# Fitting a nanobody to a putative endolysin

How does a binder grip a surface where greasy and charged side chains sit side by side? The site on this putative endolysin mixes helix-borne leucines with acidic residues, basic residues and stretches of loop. Covering hydrocarbon can pay well, but any polar group buried along the way gives up water and needs a partner in return.

The target, possibly just one domain of the protein: MKHFKLSEFCQSKTAKDHGIDMTPPARVKASLEALVVNVLDPLREAVGKPIAVSSGYRPEKLNELIGGAATSQHSLGQAADINIGGMAPKQVCELIIKLGLPFDQLIMEFGRWTHVSYGPRNRRQVLTAKSVNGRTVYTPGL

The starting binder, a 113-residue nanobody: EVQLVESGGGVVQPGGSLRLSCVASRIIVSKRVMAWYRQTPGNQRDWLATINTEGEIYYADSVKGRFTVSRDNAKNTVYLQMNSLRPEDTALYYCRDQNKLYWGQGTLVTVSS

A model of the two together, with the target as the first chain:
């Protein structure tokens, strides 16, 4: 991992406030390293400025507490929610696509951050998440 | 079976230049997102540059202004022109079909006085 520390993906104020252990198991650590090496390090090199990680690994208890999907790739260490200063989330998504970086899912979430995942499925799904009547709705494309 | 064959590596003095080639079989490089990487022993492969299907080219900060990617569609070949080479550019260089897990065998570049 060239530009990131594992700890950046394993922090949560909510987990701290509820005594939830954020220590990643070995398979989660390996998944986070793969996400960084294949996606985030190249993106960082291309933009030349820091990538903020707002969410990475979510242990099952944390994911349930915050209302995350039971099948969330965050719980597998396969996903991160990111922002880059000076870039809209759509621009971040577009750059990831133009760089041809591998991903399973790439989601512009609520116009506020980019969700990117890397794992064995490698679907290259590009989605937009919106809130409709209090529920998350995913549509293809950006 | 798809193969990517890198060539053009060698030994060169600091400040020198080399041109690497990546010849592809069974894919059309202009219809793929192609990239160059390099690797030193014990380290991860580092991304250097990408040329996408639209012909847009992106570079890592570490090589901007020194390295240039180009593509020859008639020869189904992607090139990496490396100028102003430094000892820290010593590495095994790979090309990759960026959307797939295809790697070549690599070509060694050694920059030393």
């Amino acid at each position: 991992m060239k530009h990131f520390k594992l700890s950046e993906f394993c922090q949560s104020k909510t987990a701290k406030d509820h005594g939830i252990d954020m220590t990643p198991p070995a398979r989660v650590k390996a998944s986070l390293e793969a996400l960084v090496v294949n996606v985030l390090d190249p993106l960082r090199e291309a933009v030349g400025k820091p990538i903020a990680v707002s969410s990475g690994y979510r242990p099952e208890k944390l994911n349930e507490l915050i209302g995350g999907a039971a099948t969330s790739q965050h719980s597998l260490g396969q996903a991160a929610d990111i922002n880059i200063g000076g870039m809209a989330p759509k621009q971040v998504c577009e750059l990831i696509i133009k760089l041809g970086l591998p991903f399973d899912q790439l989601i512009m979430e609520f116009g506020r951050w980019t969700h990117v995942s890397y794992g064995p499925r490698n679907r290259r799904q590009v989605l937009t998440a919106k809130s409709v009547n209090g529920r998350t709705v995913y549509t293809p494309g950006l | 079976e798809v193969q990517l064959v890198e060539s053009g590596g060698g030994v060169v003095q600091p400040g020198g230049s080399l041109r690497l080639s990546c010849v592809a079989s069974r894919i059309i490089v202009s219809k793929r997102v192609m990239a160059w990487y390099r690797q030193t022993p014990g380290n991860q492969r580092d991304w250097l540059a990408t040329i996408n299907t639209e012909g847009e080219i992106y570079y890592a900060d570490s090589v901007k202004g020194r390295f240039t990617v180009s593509r020859d569609n008639a020869k189904n070949t992607v090139y990496l022109q490396m100028n102003s080479l430094r000892p820290e550019d010593t590495a095994l260089y790979y090309c990759r079909d960026q959307n797939k897990l295809y790697w070549g065998q690599g070509t060694l570049v050694t920059v030393s006085s």

Residues are numbered sequentially along each chain, without an antibody numbering scheme. All structures and binding effects here come from computation, not measurement. Each mutant is compared with the parent sequence, meaning the best design up to that point.

## CDR2 and the target's helix

Problem: What does aspartate do in place of Tyr58, in the nanobody's CDR2 loop?

Solution: It is predicted to weaken binding sharply. Tyr58 rests against the target's Leu95, Lys98 and Leu99, whereas the mutant cannot be placed reliably on the target. A short, charged side chain is probably a poor cover for two leucines and a lysine's hydrocarbon stem.

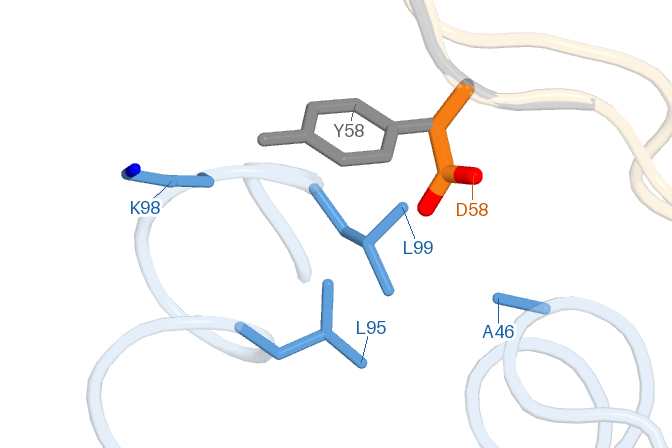
Aspartate in place of Tyr58, overlaid on the parent's pose near target Ala46, Leu95, Lys98 and Leu99, with the old side chain gray, the new one orange and target residues blue. Only one of the repeated predictions is pictured each time, with dashes for its possible hydrogen bonds; the description keeps to bonds found in a majority of the models.

Problem: How does glutamine fare in place of Glu56, in the same loop?

Solution: Predicted binding weakens. Glu56 forms a salt bridge with the target's Lys98, and with glutamine the binding arrangement becomes uncertain. The two side chains are nearly the same shape, which suggests that the charge matters.

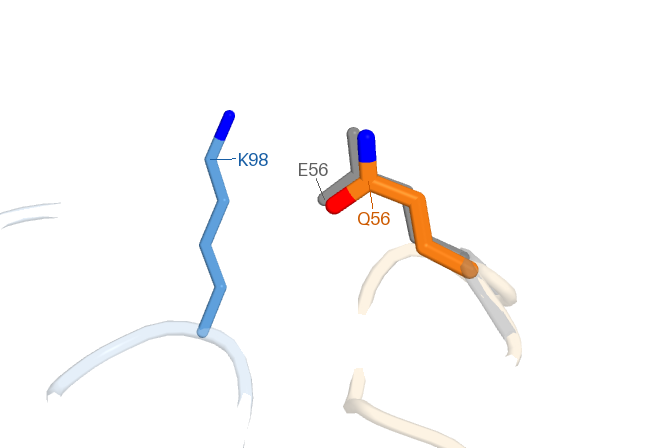
Glutamine in place of Glu56, with target Lys98.

Problem: What about arginine in place of Tyr58?

Solution: This mutant is expected to bind far more weakly, and it yields no trustworthy pose. Arginine is long, but it likely cannot match the ring's fit over the target's Leu95 and Leu99, and it brings positive charge near Lys98.

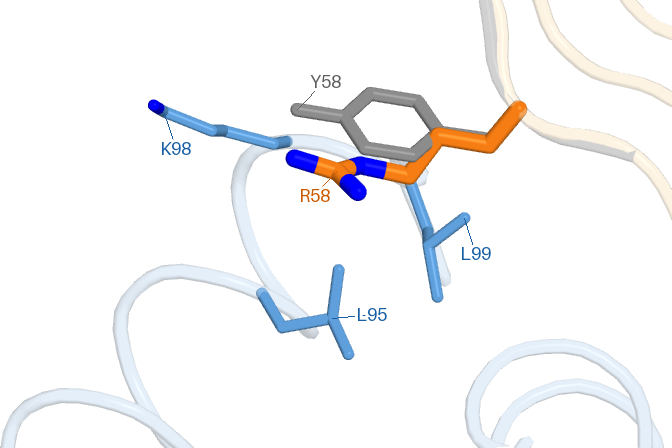
Arginine in place of Tyr58, overlaid on the parent's pose beside target Leu95, Lys98 and Leu99.

## CDR3, CDR1 and the loop around target Gly100

Problem: What follows from isoleucine in place of Asn99, in CDR3?

Solution: The replacement is predicted to strengthen binding. Asn99 lies against the target's Arg124; isoleucine keeps that contact and also reaches Gly100, while the binder's Leu101 now meets the target's Pro102. Hydrocarbon plausibly suits the nonpolar parts of this surface, including the arginine's stem. Ile99 joins the parent sequence.

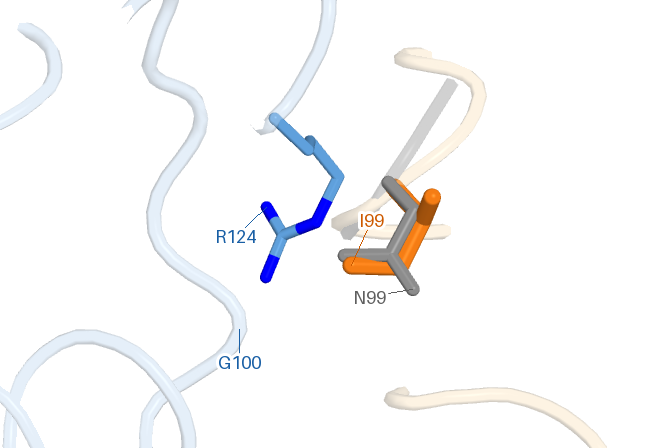
Isoleucine in place of Asn99, with target Gly100 and Arg124.

Problem: How does the nanobody respond to glutamate in place of Ile99?

Solution: Its computed binding is weaker. Isoleucine touches the target's Gly100 and Arg124, but glutamate makes no lasting contact at all. An acid near an arginine does not guarantee a salt bridge, and this one may simply prefer water.

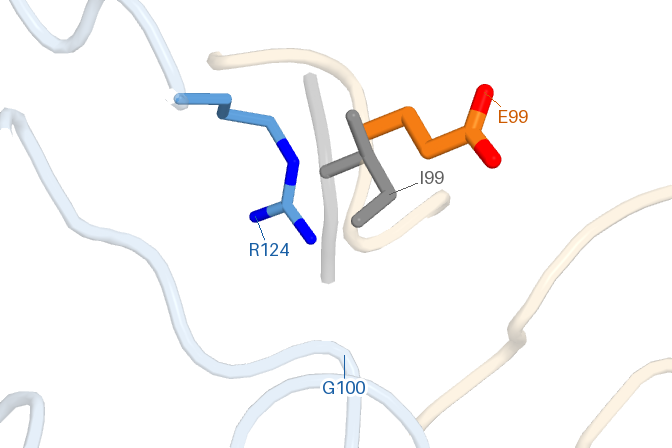
Glutamate in place of Ile99, with target Gly100 and Arg124.

Problem: What is the effect of isoleucine in place of Val33, in CDR1?

Solution: Binding is predicted to strengthen. Both side chains sit against the target's Gly100, and the binder's Ile99 actually loses touch with that glycine, so the contacts offer no clear explanation. The extra carbon may fill the space more snugly. Ile33 is carried forward.

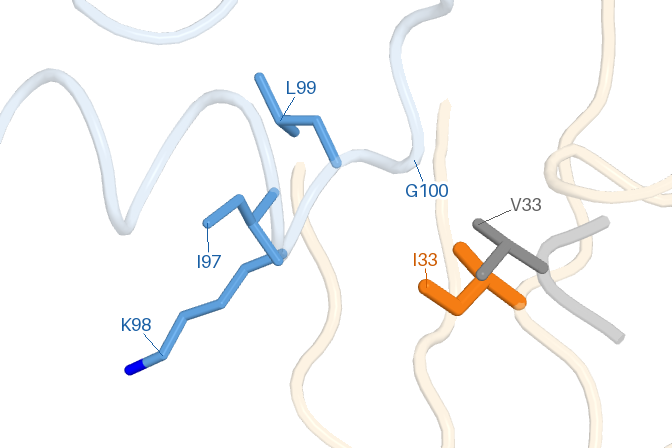
Isoleucine in place of Val33, with target Ile97, Lys98, Leu99 and Gly100.

## Around the target's Lys98 and Leu99

Problem: What happens with isoleucine in place of Thr50, in CDR2?

Solution: Predicted binding weakens greatly. Thr50 leans on the target's Leu99 and hydrogen-bonds to its backbone. Isoleucine keeps the packing but cannot make the bond, and renewed contact between the binder's Ile99 and target Gly100 does not compensate. A bulkier, nonpolar group may crowd that backbone and shut out water.

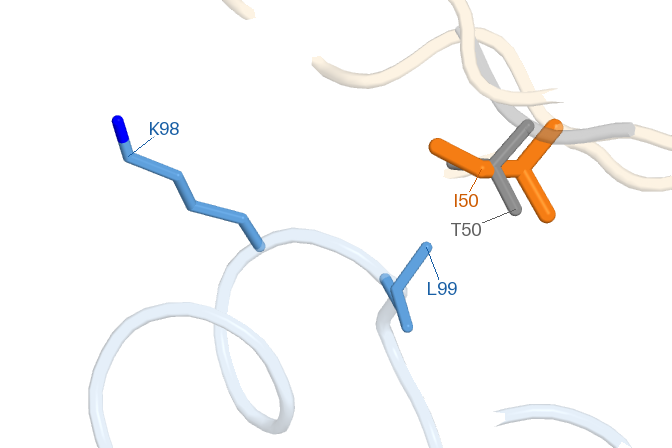
Isoleucine in place of Thr50, with target Lys98 and Leu99.

Problem: Where does proline in place of Ile33 lead?

Solution: To weaker predicted binding. Proline still touches the target's Gly100, and the binder's Asn52 gains a hydrogen bond to the Lys98 backbone. However, the binder's Tyr58 lets go of target Leu95, while its Ala60 and Asp61 release target Glu45. Proline's constrained backbone may shift how the whole nanobody sits.

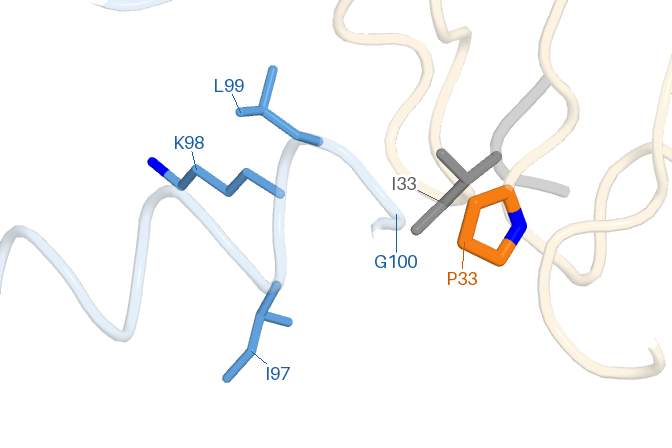
Proline in place of Ile33, with target Ile97, Lys98, Leu99 and Gly100.

Problem: What does aspartate bring in place of Asn52, in CDR2?

Solution: It is expected to weaken binding substantially. Asn52 only grazes the target's Lys98, whereas aspartate presses against it and forms a salt bridge. Yet the nanobody now sits in a different pose, so the new ion pair may come at the expense of the wider fit.

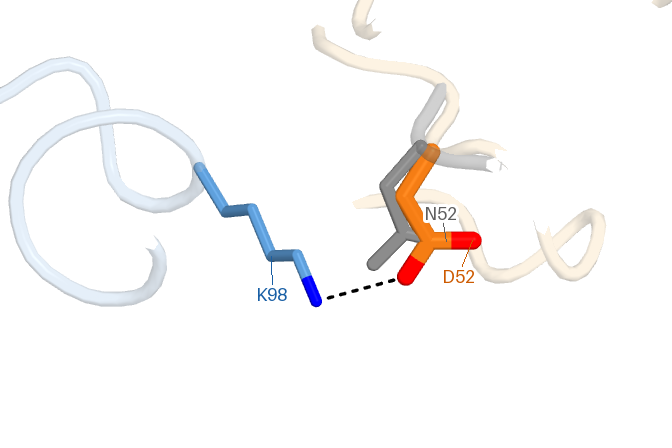
Aspartate in place of Asn52 beside target Lys98, with the parent binder overlaid on the new pose.

Problem: How does glutamate perform in place of Gln98, in CDR3?

Solution: The prediction is for much weaker binding, with no dependable pose. Gln98 lies on the target's Gly100 and hydrogen-bonds to the backbone of Leu99. Its amide can donate a hydrogen to a backbone carbonyl, which a charged glutamate cannot do, and that probably accounts for the loss.

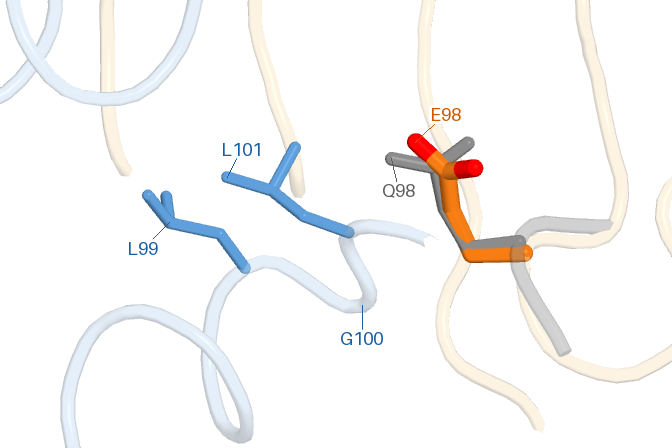
Glutamate in place of Gln98, overlaid on the parent's pose near target Leu99, Gly100 and Leu101.

Problem: And methionine in place of Asn52?

Solution: Computed binding weakens severely. Asparagine's light touch on the target's Lys98 gives way to a complex with no well-defined arrangement. So faint a contact hardly explains the drop; asparagine may instead help to shape CDR2.

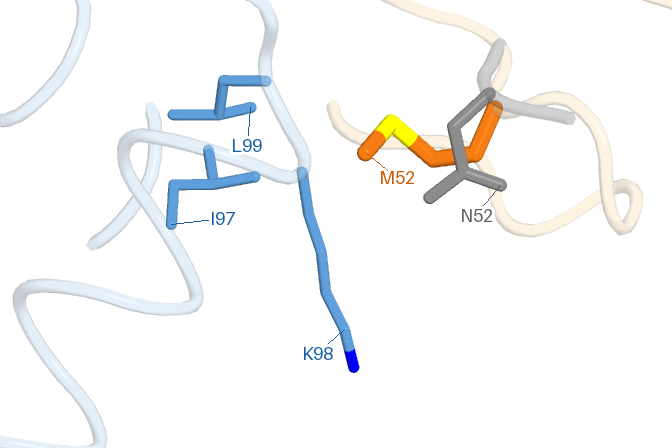
Methionine in place of Asn52, overlaid on the parent's pose near target Ile97, Lys98 and Leu99.

## The edges of the site, by target Arg124 and Lys98

Problem: What comes of aspartate in place of Ile99, in CDR3?

Solution: It is predicted to weaken binding by a wide margin. Isoleucine nestles against the target's Arg124, which aspartate scarcely reaches. As with glutamate, no salt bridge appears, suggesting that nonpolar contact is worth more here than an opposite charge.

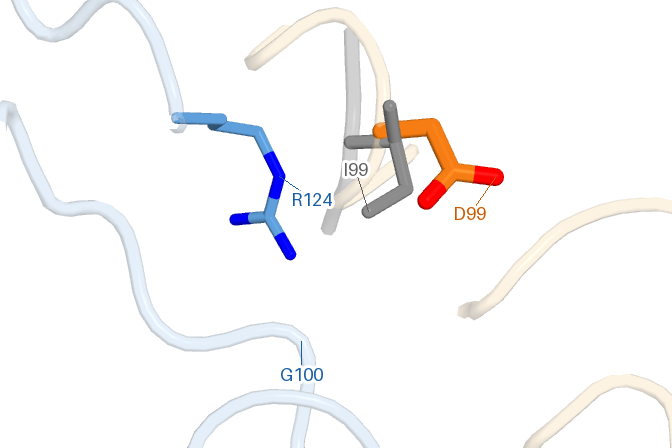
Aspartate in place of Ile99, with target Gly100 and Arg124.

Problem: How does leucine behave in place of Asn52?

Solution: Modelled binding is far weaker. The parent only brushes the target's Lys98 here, yet the mutant has no convincing pose. With aspartate, methionine and leucine all faring badly, the position appears to need a small, neutral, polar side chain, perhaps for the loop's own structure.

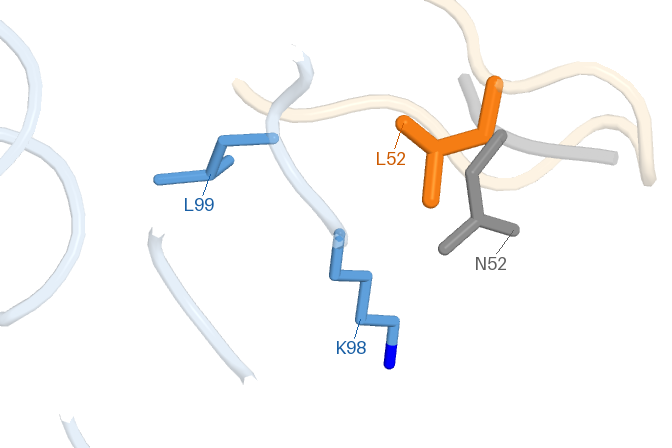
Leucine in place of Asn52, with target Lys98 and Leu99.

## CDR2 and the neighboring framework

Problem: What does phenylalanine do in place of Tyr58?

Solution: Predicted binding is essentially unchanged. Phenylalanine covers the same target residues, Leu95, Lys98 and Leu99, and the binder's Glu56 gains some packing against Lys98. Set beside the aspartate and arginine mutants, this implies that the ring does the work and the hydroxyl is dispensable. The parent sequence keeps tyrosine.

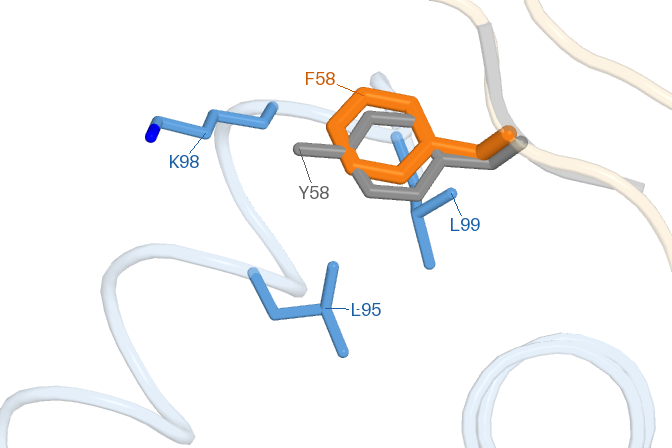
Phenylalanine in place of Tyr58, with target Leu95, Lys98 and Leu99.

Problem: What changes with valine in place of Tyr59, at the end of CDR2?

Solution: This mutant is predicted to bind more strongly, and Val59 enters the parent sequence. Tyrosine only skims the target's Glu45 and Ala46, and valine skims just Glu45, so the benefit seems indirect. The binder's Glu56 now packs against target Lys98, its Asp61 meets Gly48, and its Ser62 hydrogen-bonds to Glu45. The smaller residue may let this stretch settle closer.

The binder's Thr50 also loses its hydrogen bond to target Leu99. That bond is apparently expendable here, so bulk may have contributed to the earlier result with isoleucine at 50.

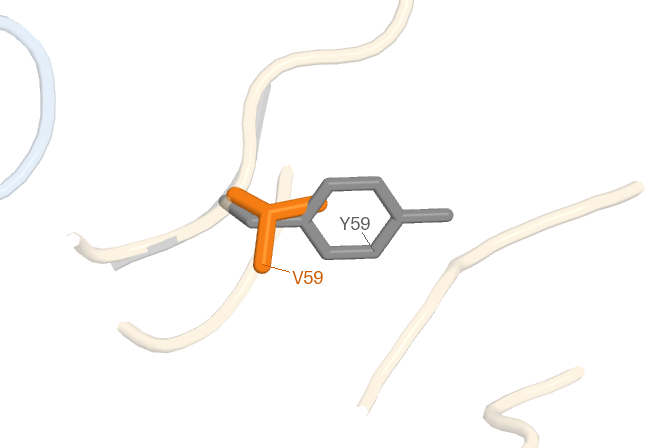
Valine in place of Tyr59, with no target residue close enough to be drawn.

## CDR1 and CDR3 along the target's loops

Problem: What results from phenylalanine in place of Ile33?

Solution: Binding is predicted to weaken dramatically. The ring reaches beyond the target's Gly100 to Lys98 and Leu99, and the binder's Asn52 and Arg96 gain hydrogen bonds to the target's Lys98 backbone and Asn38, respectively. Meanwhile, the binder's Gln44 trades packing on target Val37 for Met1, and its Thr50 and Glu56 stop packing on target Leu99 and Lys98. The ring probably acts as a wedge, gaining contacts by displacing its neighbors.

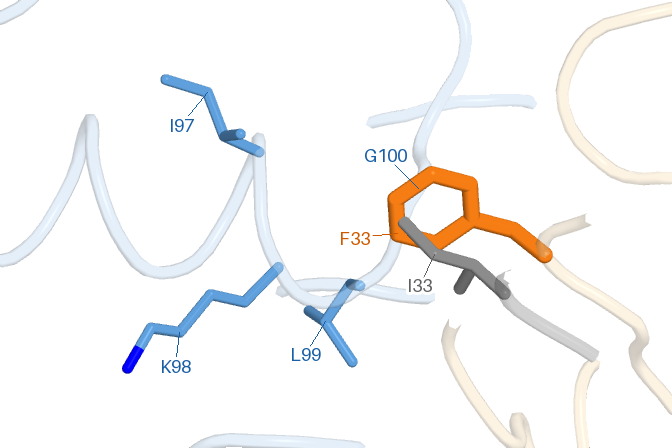
Phenylalanine in place of Ile33, with target Ile97, Lys98, Leu99 and Gly100.

Problem: How does leucine compare in place of Ile99?

Solution: It leaves predicted binding about where it was. Both side chains rest on the target's Arg124, which suggests that nonpolar bulk matters more than the position of the branch. Isoleucine stays.

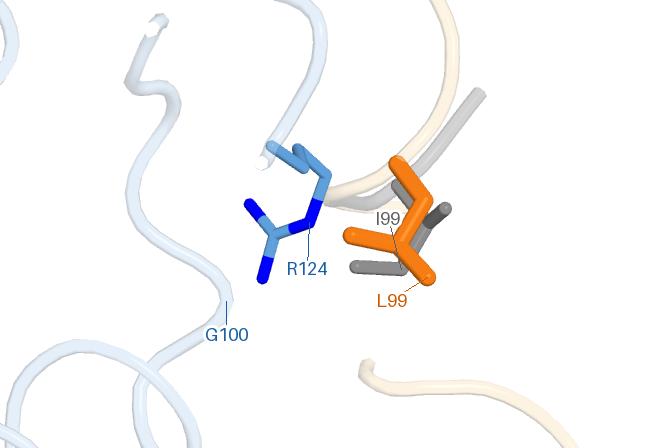
Leucine in place of Ile99, with target Gly100 and Arg124.

## What this target wants

The best design has isoleucine in place of Val33, valine in place of Tyr59 and isoleucine in place of Asn99. It is predicted to bind far more strongly than the starting nanobody, with a confidently modelled interface.

Its sequence: EVQLVESGGGVVQPGGSLRLSCVASRIIVSKRIMAWYRQTPGNQRDWLATINTEGEIYVADSVKGRFTVSRDNAKNTVYLQMNSLRPEDTALYYCRDQIKLYWGQGTLVTVSS

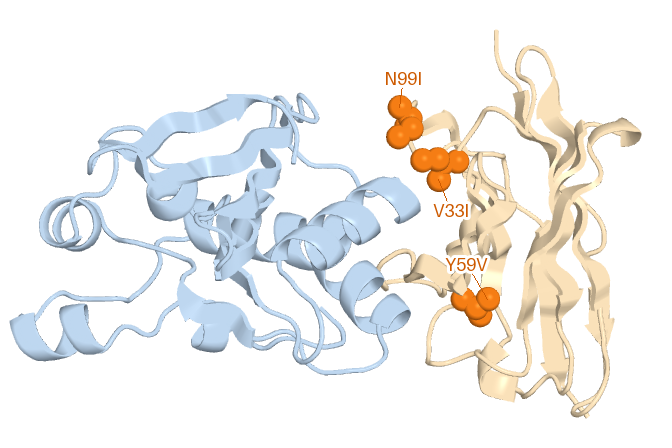
The whole final complex, with the target pale blue, the binder pale orange and the side chains that differ from the start shown as orange spheres.

The predictions favor an aromatic ring at binder position 58 over the target's Leu95, Lys98 and Leu99, with glutamate at 56 pairing with Lys98. Near the end of that helix, they prefer threonine at binder position 50, asparagine at 52 and glutamine at 98, which bonds to the target's backbone. Medium-sized aliphatic side chains suit the loops: isoleucine at 33 against target Gly100, and isoleucine or leucine at 99 against target Arg124. Valine does better than tyrosine at binder position 59.

The framework supplies much of the remaining interface, though none of its contact residues is varied here. Trp47 covers the target's Pro42, Glu45, Ala46 and Leu99; Gln44 engages its Met1, Val37 and Asp41; Asp46 pairs with its Lys2; and Ala60, Asp61 and Ser62 gather around its Glu45.

On the binder, the predictions argue against charge at 58, neutralizing 56, acids at 52, 98 or 99, larger hydrophobic residues at 50 or 52, and proline or phenylalanine at 33. They favor a new contact only when the rest of the interface can accommodate it.